TreP is a protein from an unclassified member of the Twortvirinae, and the sequence used here may represent a single domain.

Target sequence: MKSKEFEERIKELGYEYNCDTQEIEDGIIVEYARTKEGQTLLCVTNSYEFDIDTAWGAFEGMELEKQDELFYLFYLYARTPIHERGLRINKKEVTNHEFSIDRD

The site centred on a loop rich in aromatic and acidic residues, bordered by helices and strands. The binder was an antibody Fv.

Starting design: VH: EVQLVESGGGLVQPGGSLRLSCVASGFRFGYSNMNWVRQAPGKGLEWLSYISGWNGRIYYADSVKGRFTISRDNAKNSMYLQMNSLRAEDTAVYYCVRYLRGDSGGESKGALYSWGQGTLVTVSS VL: DIVMTQSPLSLPVTPGEPASISCRSSQSVYRYGLNFLDWYLQKPGQSPQLLIYLASNRASGVPDRFSGSGSGTDFTLKISRVEAEDVGVYYCMQSSRGFTFGQGTRLEIK

Backbone model:
Amino acid sequence: MKSKEFEERIKELGYEYNCDTQEIEDGIIVEYARTKEGQTLLCVTNSYEFDIDTAWGAFEGMELEKQDELFYLFYLYARTPIHERGLRINKKEVTNHEFSIDRD
Amino acid sequence: EVQLVESGGGLVQPGGSLRLSCVASGFRFGYSNMNWVRQAPGKGLEWLSYISGWNGRIYYADSVKGRFTISRDNAKNSMYLQMNSLRAEDTAVYYCVRYLRGDSGGESKGALYSWGQGTLVTVSS
Amino acid sequence: DIVMTQSPLSLPVTPGEPASISCRSSQSVYRYGLNFLDWYLQKPGQSPQLLIYLASNRASGVPDRFSGSGSGTDFTLKISRVEAEDVGVYYCMQSSRGFTFGQGTRLEIK
């Protein structure tokens, strides 16, 4: 599953998607599913395969069937080899350390 | 209501072994990352070990690595700490702890941290 | 490991007066766009209980006389008016990478 499809499926479930850098020099990217109010439900990183963080309080507060539904989507994405997810950090300028995230 | 109940503490000689248990209720145990924390008499809190609920990833503090083993049984809502080669400095109250992350995007609902009552381990000849 | 250093380690306070506790980390506790620095109170004979999470957010049921501030490596817990029920040991804890506790600050009524 590529990152763009992952985002579309998060939105189809009714949640917001965000993507941001965690550790620029190591190439670490974090992808989030959030409530409409901005609370993080789950996040996944490209640090290693299956790096899903389920420790968010808003996730515990979800109805059980919705927890399972969202977690399975994250699992399907997270089992995708990191280099096949279609994510890259592009360095815009070296002197001011600006970066962008490109997606296939 | 979230509950964490530790058991298995007691008196043991140096070099001995103990197995601690934590039984959890009131939340989805299989998604929860679980921790052991200890407090020696008159001392501060020390984190010992962590186990992920969904993928079983494990971390240890350097002070216990190689001597202590964390495990879990999601079917029984239970977490364990096997303690081997015990030393006098391992004397402490041992807590089972669930950690939840808050987020600045909204007010957190429910408890962010749940602690058991603790179980006392005394290592003495 | 990230080392957490609290100051002072002992804090005698007259009831009704303010109190302030400092916490410094050896490395930034910034992760996921947030400062994972929490404050706990351990009252005598009790398990630790959460006061402040993410540097400045009060946990549910915590009175508004407790406030937290700071970012990166330097953090402060303030109590605007100390009450007798506030007696205990205060810990800062980072949860950005593993968990590390400060040494604790014993707050006492003098």
């Amino acid at each position: 599953m590529k990152s763009k499809e992952f985002e579309e499926r998060i939105k189809e479930l009714g949640y917001e998607y965000n993507c941001d850098t965690q550790e620029i020099e190591d190439g670490i990217i974090v992808e989030y599913a959030r409530t409409k109010e901005g609370q993080t439900l789950l996040c996944v990183t490209n640090s290693y395969e299956f790096d899903i963080d389920t420790a968010w309080g808003a996730f515990e507060g979800m109805e059980l069937e919705k927890q399972d539904e969202l977690f399975y989507l994250f699992y399907l994405y997270a089992r995708t080899p990191i280099h096949e997810r279609g994510l890259r950090i592009n360095k815009k300028e070296v002197t001011n350390h600006e970066f962008s995230i490109d997606r296939d | 209501e979230v509950q964490l109940v530790e058991s298995g503490g007691g008196l043991v000689q140096p070099g001995g072994s103990l197995r601690l248990s934590c039984v959890a209720s009131g939340f989805r145990f299989g998604y929860s990352n679980m921790n052991w924390v200890r407090q020696a008499p008159g001392k501060g809190l020390e984190w010992l070990s962590y186990i992920s609920g969904w993928n079983g990833r494990i971390y240890y503090a350097d002070s216990v690595k190689g001597r202590f083993t964390i495990s879990r049984d999601n079917a029984k809502n239970s977490m364990y700490l096997q303690m081997n080669s015990l030393r006098a400095e391992d004397t402490a109250v041992y807590y089972c702890v669930r950690y939840l992350r808050g987020d600045s995007g909204g007010e957190s609902k429910g408890a962010l941290y749940s602690w058991g009552q603790g179980t006392l381990v005394t290592v003495s000849s | 490991d990230i080392v957490m250093t609290q100051s002072p380690l002992s804090l005698p306070v007259t009831p009704g007066e303010p109190a302030s506790i400092s916490c410094r980390s050896s490395q930034s506790v910034y992760r996921y766009g947030l400062n994972f620095l929490d404050w706990y109170l351990q009252k005598p004979g009790q398990s630790p209980q959460l006061l402040i999470y993410l540097a400045s957010n009060r946990a549910s049921g915590v009175p508004d006389r407790f406030s937290g501030s700071g970012s990166g490596t330097d953090f402060t817990l303030k109590i605007s008016r100390v009450e007798a029920e506030d007696v205990g040991v205060y810990y800062c804890m980072q949860s950005s990478r593993g968990f590390t506790f400060g040494q604790g600050t014993r707050l006492e009524i003098k």

All structures and binding effects were estimated computationally, and none was measured. Heavy- and light-chain residues carry the prefixes H: and L:, target residues carry none, and numbering is sequential along each chain.

## Step 1: H:G105Y and H:S108P

In CDR-H3, H:G105 grazed E37, G38 and Q39, while H:S108 brushed Q39. With tyrosine and proline in their places, the design was predicted to bind far worse than the start. No reliable pose emerged, though added bulk or rigidity may have distorted the loop.

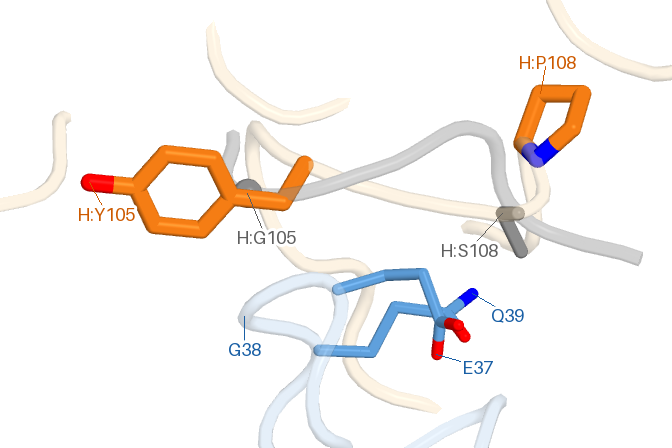
H:G105Y and H:S108P near E37, G38 and Q39, with old side chains gray, new ones orange and target residues blue. Here and below, any dashes link polar atoms that lie close in one sampled model; the text goes by what most predictions agree on, which may be fewer bonds.

## Step 2: H:W54F and L:Y32F

H:W54 in CDR-H2 lay against F50, I52, T54 and F71 and hydrogen-bonded to the I52 backbone. L:Y32 in CDR-L1 contacted V30, C43 and W56 and hydrogen-bonded to D53. The mutations were expected to hurt. The pose was uncertain, but phenylalanine could supply neither side-chain hydrogen bond.

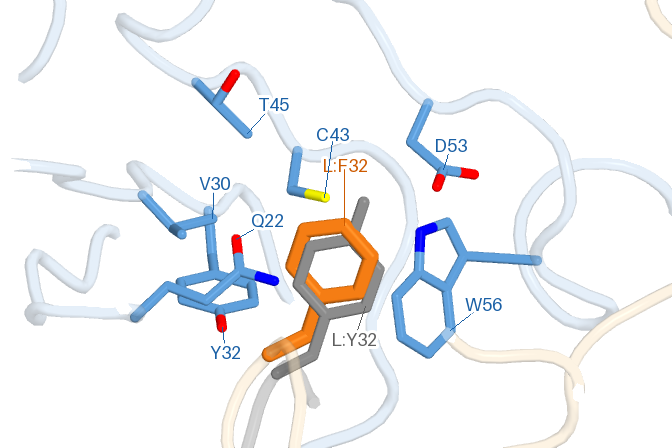
L:Y32F beside target residues V30, C43, D53 and W56.

## Step 3: H:Y31F and H:R101K

H:Y31 in CDR-H1 nestled among F59, Q67 and F71 and hydrogen-bonded to D68. H:R101 in CDR-H3 formed a salt bridge with D53 and rested on A55 and W56. This variant was predicted to bind more weakly. Without a dependable structure, the missing hydroxyl and guanidinium groups both remained possible causes.

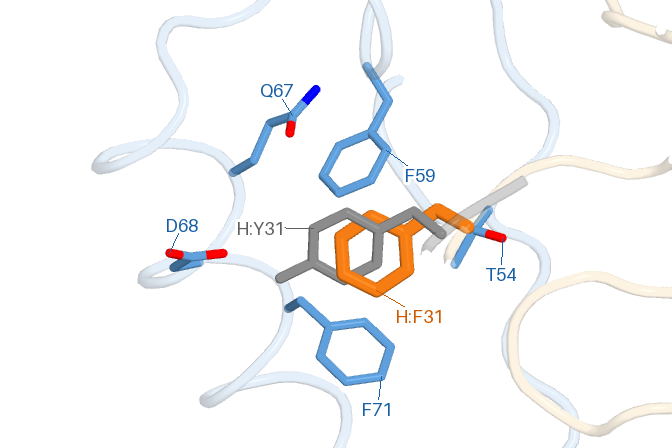
H:Y31F among T54, F59, Q67, D68 and F71.

## Step 4: H:Y31L and L:Y30M

Leucine replaced H:Y31 against the target helices, and methionine replaced L:Y30, which skimmed Q22. The pair was expected to hurt. H:L31 kept F59 and a backbone hydrogen bond to T54 but lost Q67, D68 and F71, suggesting that leucine lacked the reach and polarity needed. H:M30 made no lasting contact, and H:E107 lost its bond to Q39.

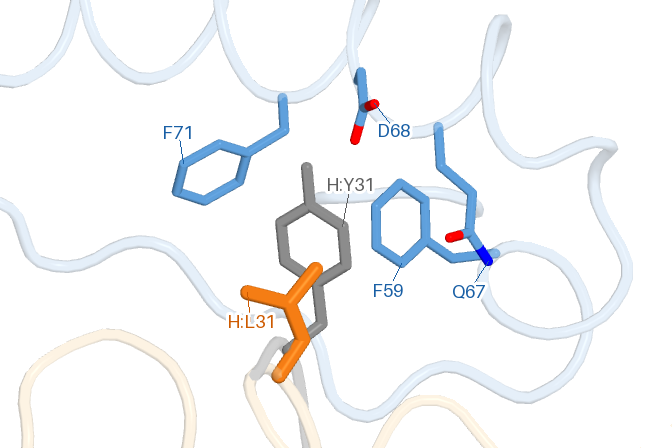
H:Y31L with F59, Q67, D68 and F71.

## Step 5: H:Y31G and H:N33A

These CDR-H1 mutations removed the ring facing F59 and F71 and shortened H:N33, which lightly touched T54 and A55. Much weaker binding was predicted. The complex could not be modelled reliably, but glycine presumably left a gap and loosened the loop.

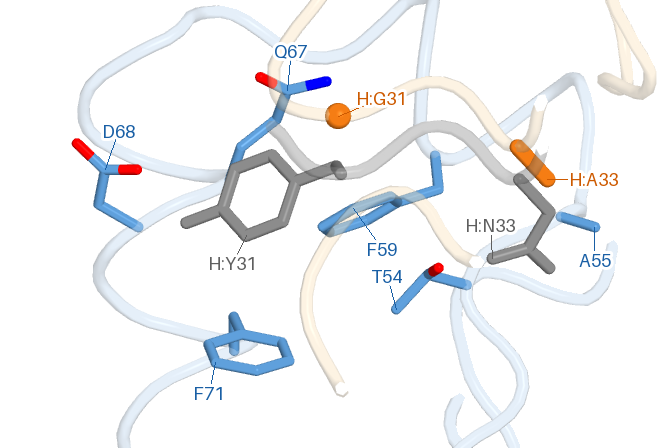
H:Y31G and H:N33A laid onto the earlier design's pose, near T54, A55, F59 and F71.

## Step 6: H:R101Y and H:D103T

H:R101 paired with D53, and its CDR-H3 neighbour H:D103 contacted Q39 and hydrogen-bonded to T40. The variant was predicted to bind worse. Its contacts were unresolved, although neutral tyrosine could not have preserved the salt bridge.

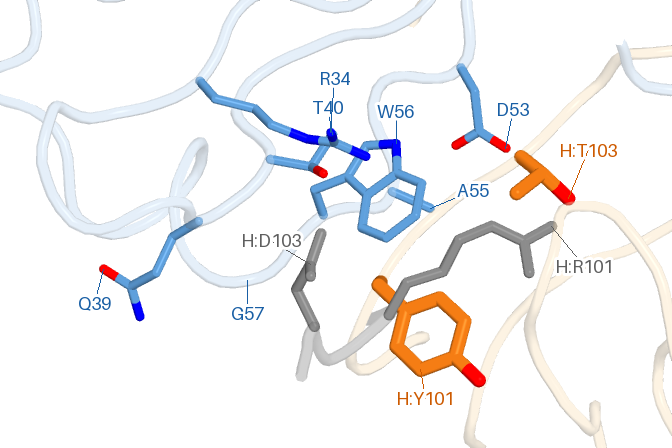
H:R101Y and H:D103T laid onto the earlier design's pose, near Q39, T40, D53 and W56.

## Step 7: H:R57F and H:Y99H

H:R57 in CDR-H2 leaned on Y48 and hydrogen-bonded to it, whereas H:Y99 in CDR-H3 scarcely reached A55. Replacing both was expected to hurt greatly. No trustworthy pose was obtained; losing a positive charge near an acidic loop may have contributed.

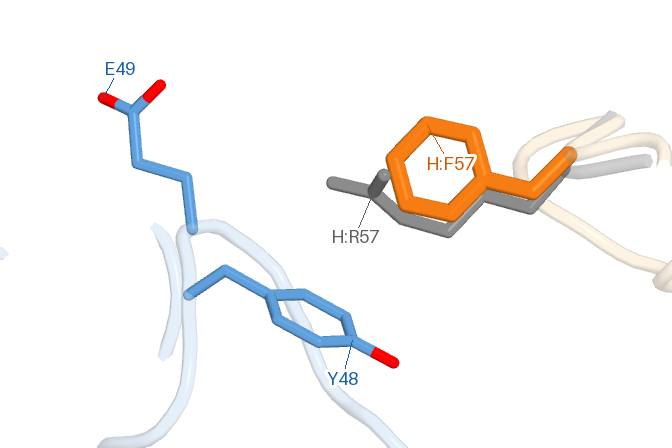
H:R57F beside Y48 and E49.

## Step 8: H:N33L and H:G105Y

Both original residues made only glancing contacts, H:N33 with T54 and A55, and H:G105 with E37, G38 and Q39. This design was predicted to bind far more tightly and became the running best. H:L33 settled against A55, H:Y105 covered G38, and H:Y31 gained packing against T54. Better filling of the interface probably explained the gain, though neither mutation was tested alone. H:G105Y had also appeared in step 1, so its companion mutation evidently mattered.

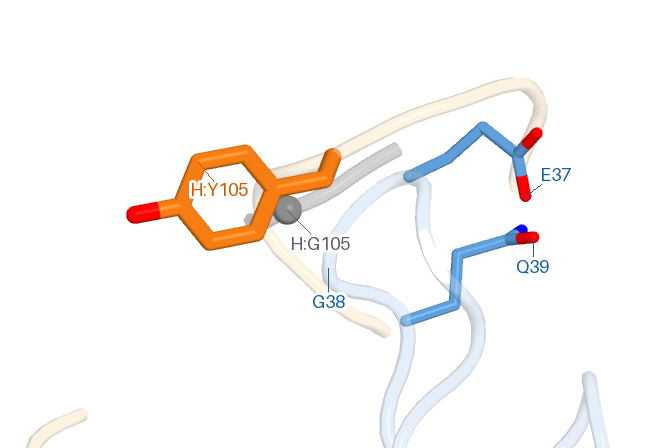
H:G105Y beside E37, G38 and Q39.

## Step 9: H:G102I and L:G33S

H:G102 in CDR-H3 brushed W56, and L:G33 in CDR-L1 grazed the target's Y32. Relative to the new running best, the variant was predicted to bind much worse. L:S33 hydrogen-bonded to D20, but H:I102 found no stable contact, and H:D103 shifted from Q39 to W56. Branched isoleucine may have disturbed a loop shape that glycine allowed.

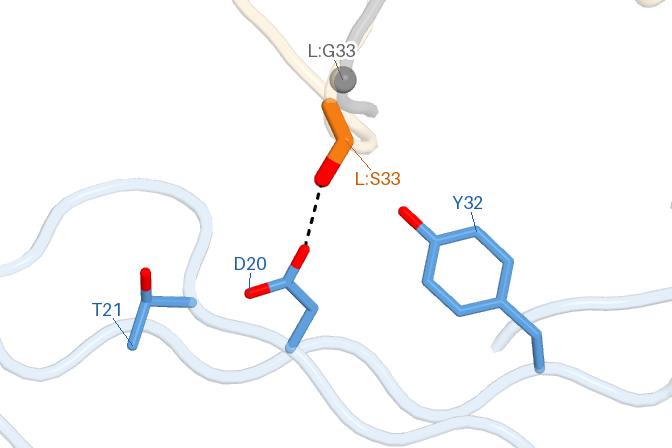
L:G33S near target residues D20, T21 and Y32.

## Step 10: H:R101N and H:D103L

This step replaced the arginine paired with D53 and the aspartate resting on Q39. It was expected to hurt substantially. H:N101 retained backbone hydrogen bonds with A55 and G57 but offered D53 only a neutral hydrogen bond. H:L103 bonded to Q39 through its backbone, and H:Y105 lost its packing against G38. The missing salt bridge was a likely contributor.

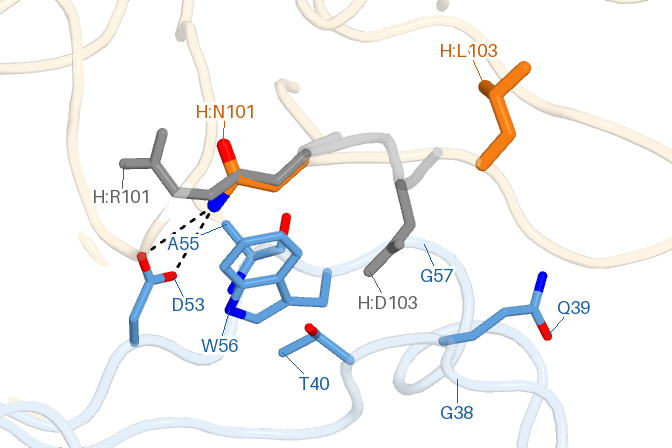
H:R101N and H:D103L with G38, Q39, D53, A55 and W56.

## Step 11: H:Y31L and H:R101Y

The tyrosine bonded to D68 and the arginine paired with D53 were replaced together. Predicted binding was far weaker. No pose was dependable, but neither new side chain could have reproduced its predecessor's polar interaction.

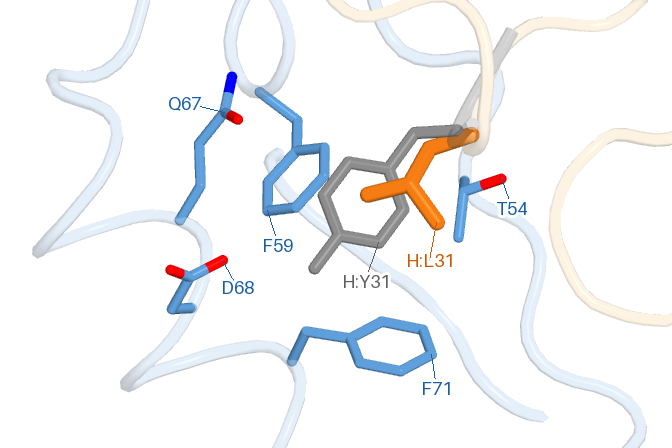
H:Y31L among T54, F59, Q67, D68 and F71.

## Step 12: H:Y31N and L:R97Y

H:Y31 lay against F59 and F71, while L:R97 in CDR-L3 just reached Q22. The resulting design was predicted to bind far worse. Its placement was uncertain, though small, polar asparagine was probably a poor match for those aromatic rings.

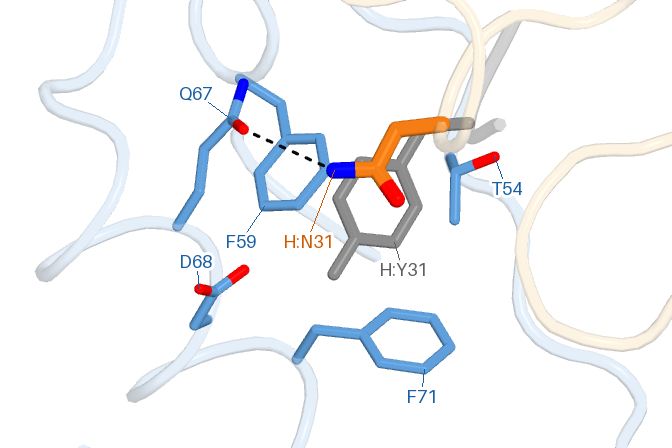
H:Y31N near T54, F59, Q67, D68 and F71.

## Step 13: H:Y31F and H:L33N

One mutation removed the hydroxyl bonded to D68; the other returned the leucine against A55 to asparagine. Together they were expected to hurt greatly. H:F31 preserved the ring's packing and H:N33 still met A55, but the hydrogen bond to D68 disappeared. That loss, the greater polarity beside A55, or both could have been responsible.

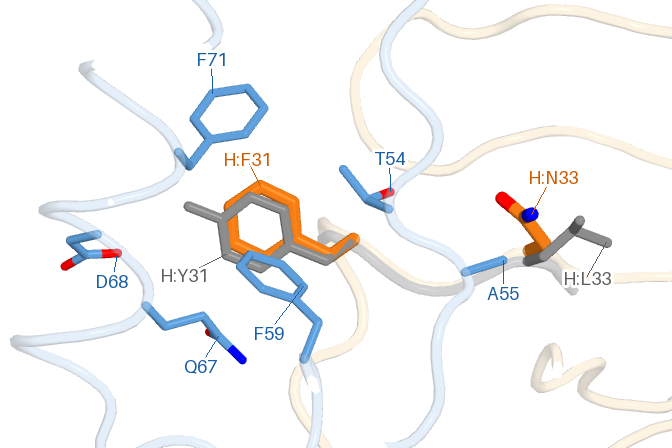
H:Y31F and H:L33N with A55, F59, D68 and F71.

## Step 14: H:Y31M and H:W54F

Both original aromatics contacted T54 and F71, with H:Y31 bonded to D68 and H:W54 to the I52 backbone. The variant was predicted to bind much more weakly. Those bonds vanished, H:M31 lost F59 and Q67, H:F54 lost T54, and H:R28 no longer packed against L64. Hydrophobic character alone appeared insufficient here.

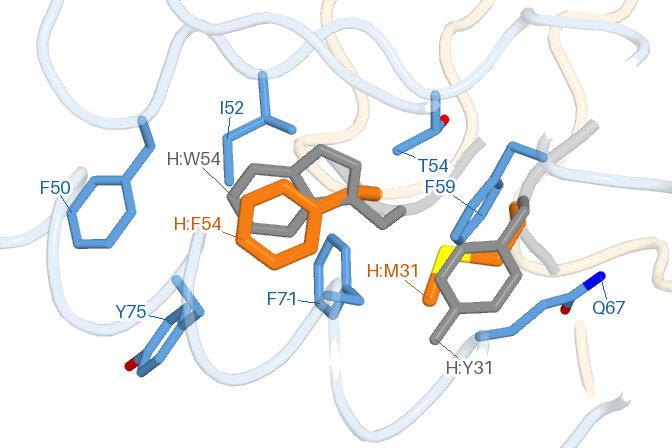
H:W54F and H:Y31M among F50, I52, F59, F71 and Y75.

## Step 15: H:R98K and H:S104P

In CDR-H3, H:R98 formed a salt bridge with E60, while H:S104 had no persistent target contact. The mutations were expected to help, and both joined the running best. H:K98 kept the bridge, and H:P104 likewise lacked a steady contact. H:D103 gained a hydrogen bond to Q39, while H:Y31 lost packing against Q67. These contacts did not clearly explain the gain, although proline may have steadied the loop.

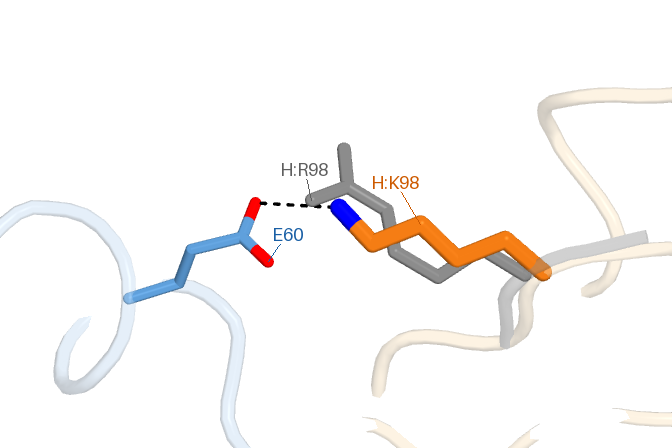
H:R98K beside E60.

## Step 16: H:G106N and L:F36I

H:G106 in CDR-H3 had no regular partner, and L:F36 in CDR-L1 now only skimmed W56. The variant was predicted to bind worse than the running best. H:N106 grazed Q39 and G57, and L:I36 lost touch with W56, while H:Y31 and L:Y32 gained packing against Q67 and Q22, respectively. The contacts offered no clear explanation.

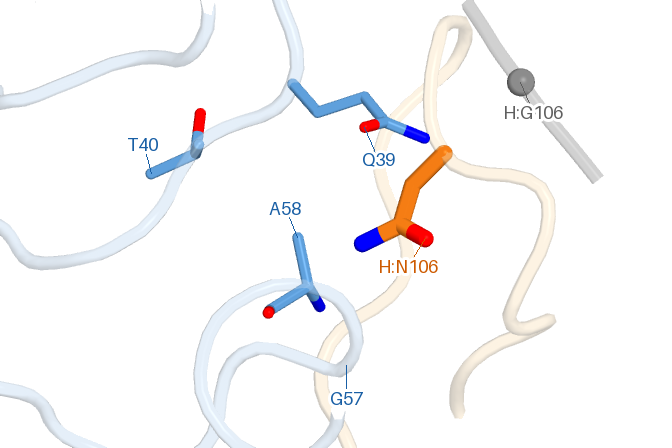
H:G106N near Q39, T40, G57 and A58.

## Step 17: H:Y105S and L:G33R

H:Y105 lay across G38 and Q39, and L:G33 lightly touched the target's Y32. Weaker binding was predicted for this pair. H:S105 hydrogen-bonded to the G38 backbone and L:R33 formed a salt bridge with D20, but H:D103 lost its bond to Q39. The new polar contacts may not have repaid the loss of tyrosine's packing or glycine's flexibility.

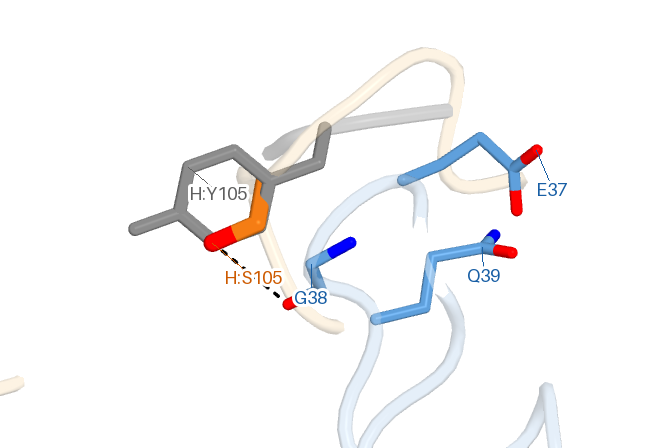
H:Y105S beside E37, G38 and Q39.

## The final design

The overall best came from step 15 and carried H:N33L, H:R98K, H:S104P and H:G105Y. Its interface was modelled with confidence, and it was predicted to bind far better than the start.

Final design: VH: EVQLVESGGGLVQPGGSLRLSCVASGFRFGYSLMNWVRQAPGKGLEWLSYISGWNGRIYYADSVKGRFTISRDNAKNSMYLQMNSLRAEDTAVYYCVKYLRGDPYGESKGALYSWGQGTLVTVSS VL: DIVMTQSPLSLPVTPGEPASISCRSSQSVYRYGLNFLDWYLQKPGQSPQLLIYLASNRASGVPDRFSGSGSGTDFTLKISRVEAEDVGVYYCMQSSRGFTFGQGTRLEIK

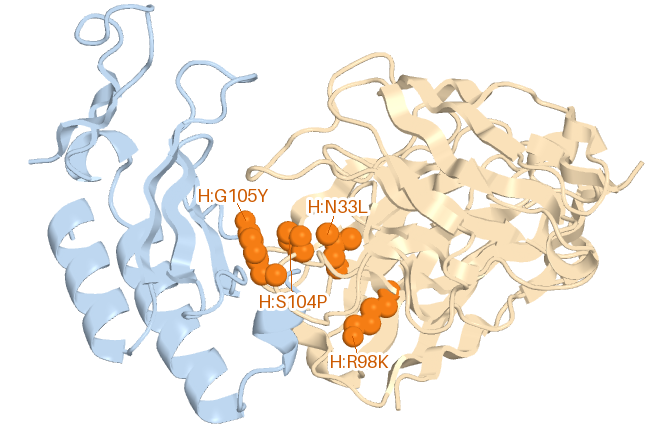
The final complex, with the target pale blue, the binder pale orange and side chains that differ from the start as orange spheres.

## What the predictions favoured

The predictions favoured aromatic residues that could also donate hydrogen bonds: H:Y31 against F59 and F71 and bonded to D68, H:W54 against F50, F71 and Y75 and bonded to the I52 backbone, and L:Y32 against W56 and bonded to D53. Positive side chains matched the target's acids, with H:R101 at D53, H:K98 at E60, H:R28 at D68 and H:R57 at D51. The better designs added packing from leucine at H:33 and tyrosine at H:105, and the best also had proline at H:104.

Because mutations came in pairs, individual preferences remained inferences. Within that limit, the predictions argued against replacing H:Y31, H:W54 or H:R101, even conservatively, and against adding side chains at H:G102, H:G106 or L:G33. They favoured preserving the aromatic and charged core while filling the loose contacts beside A55 and G38.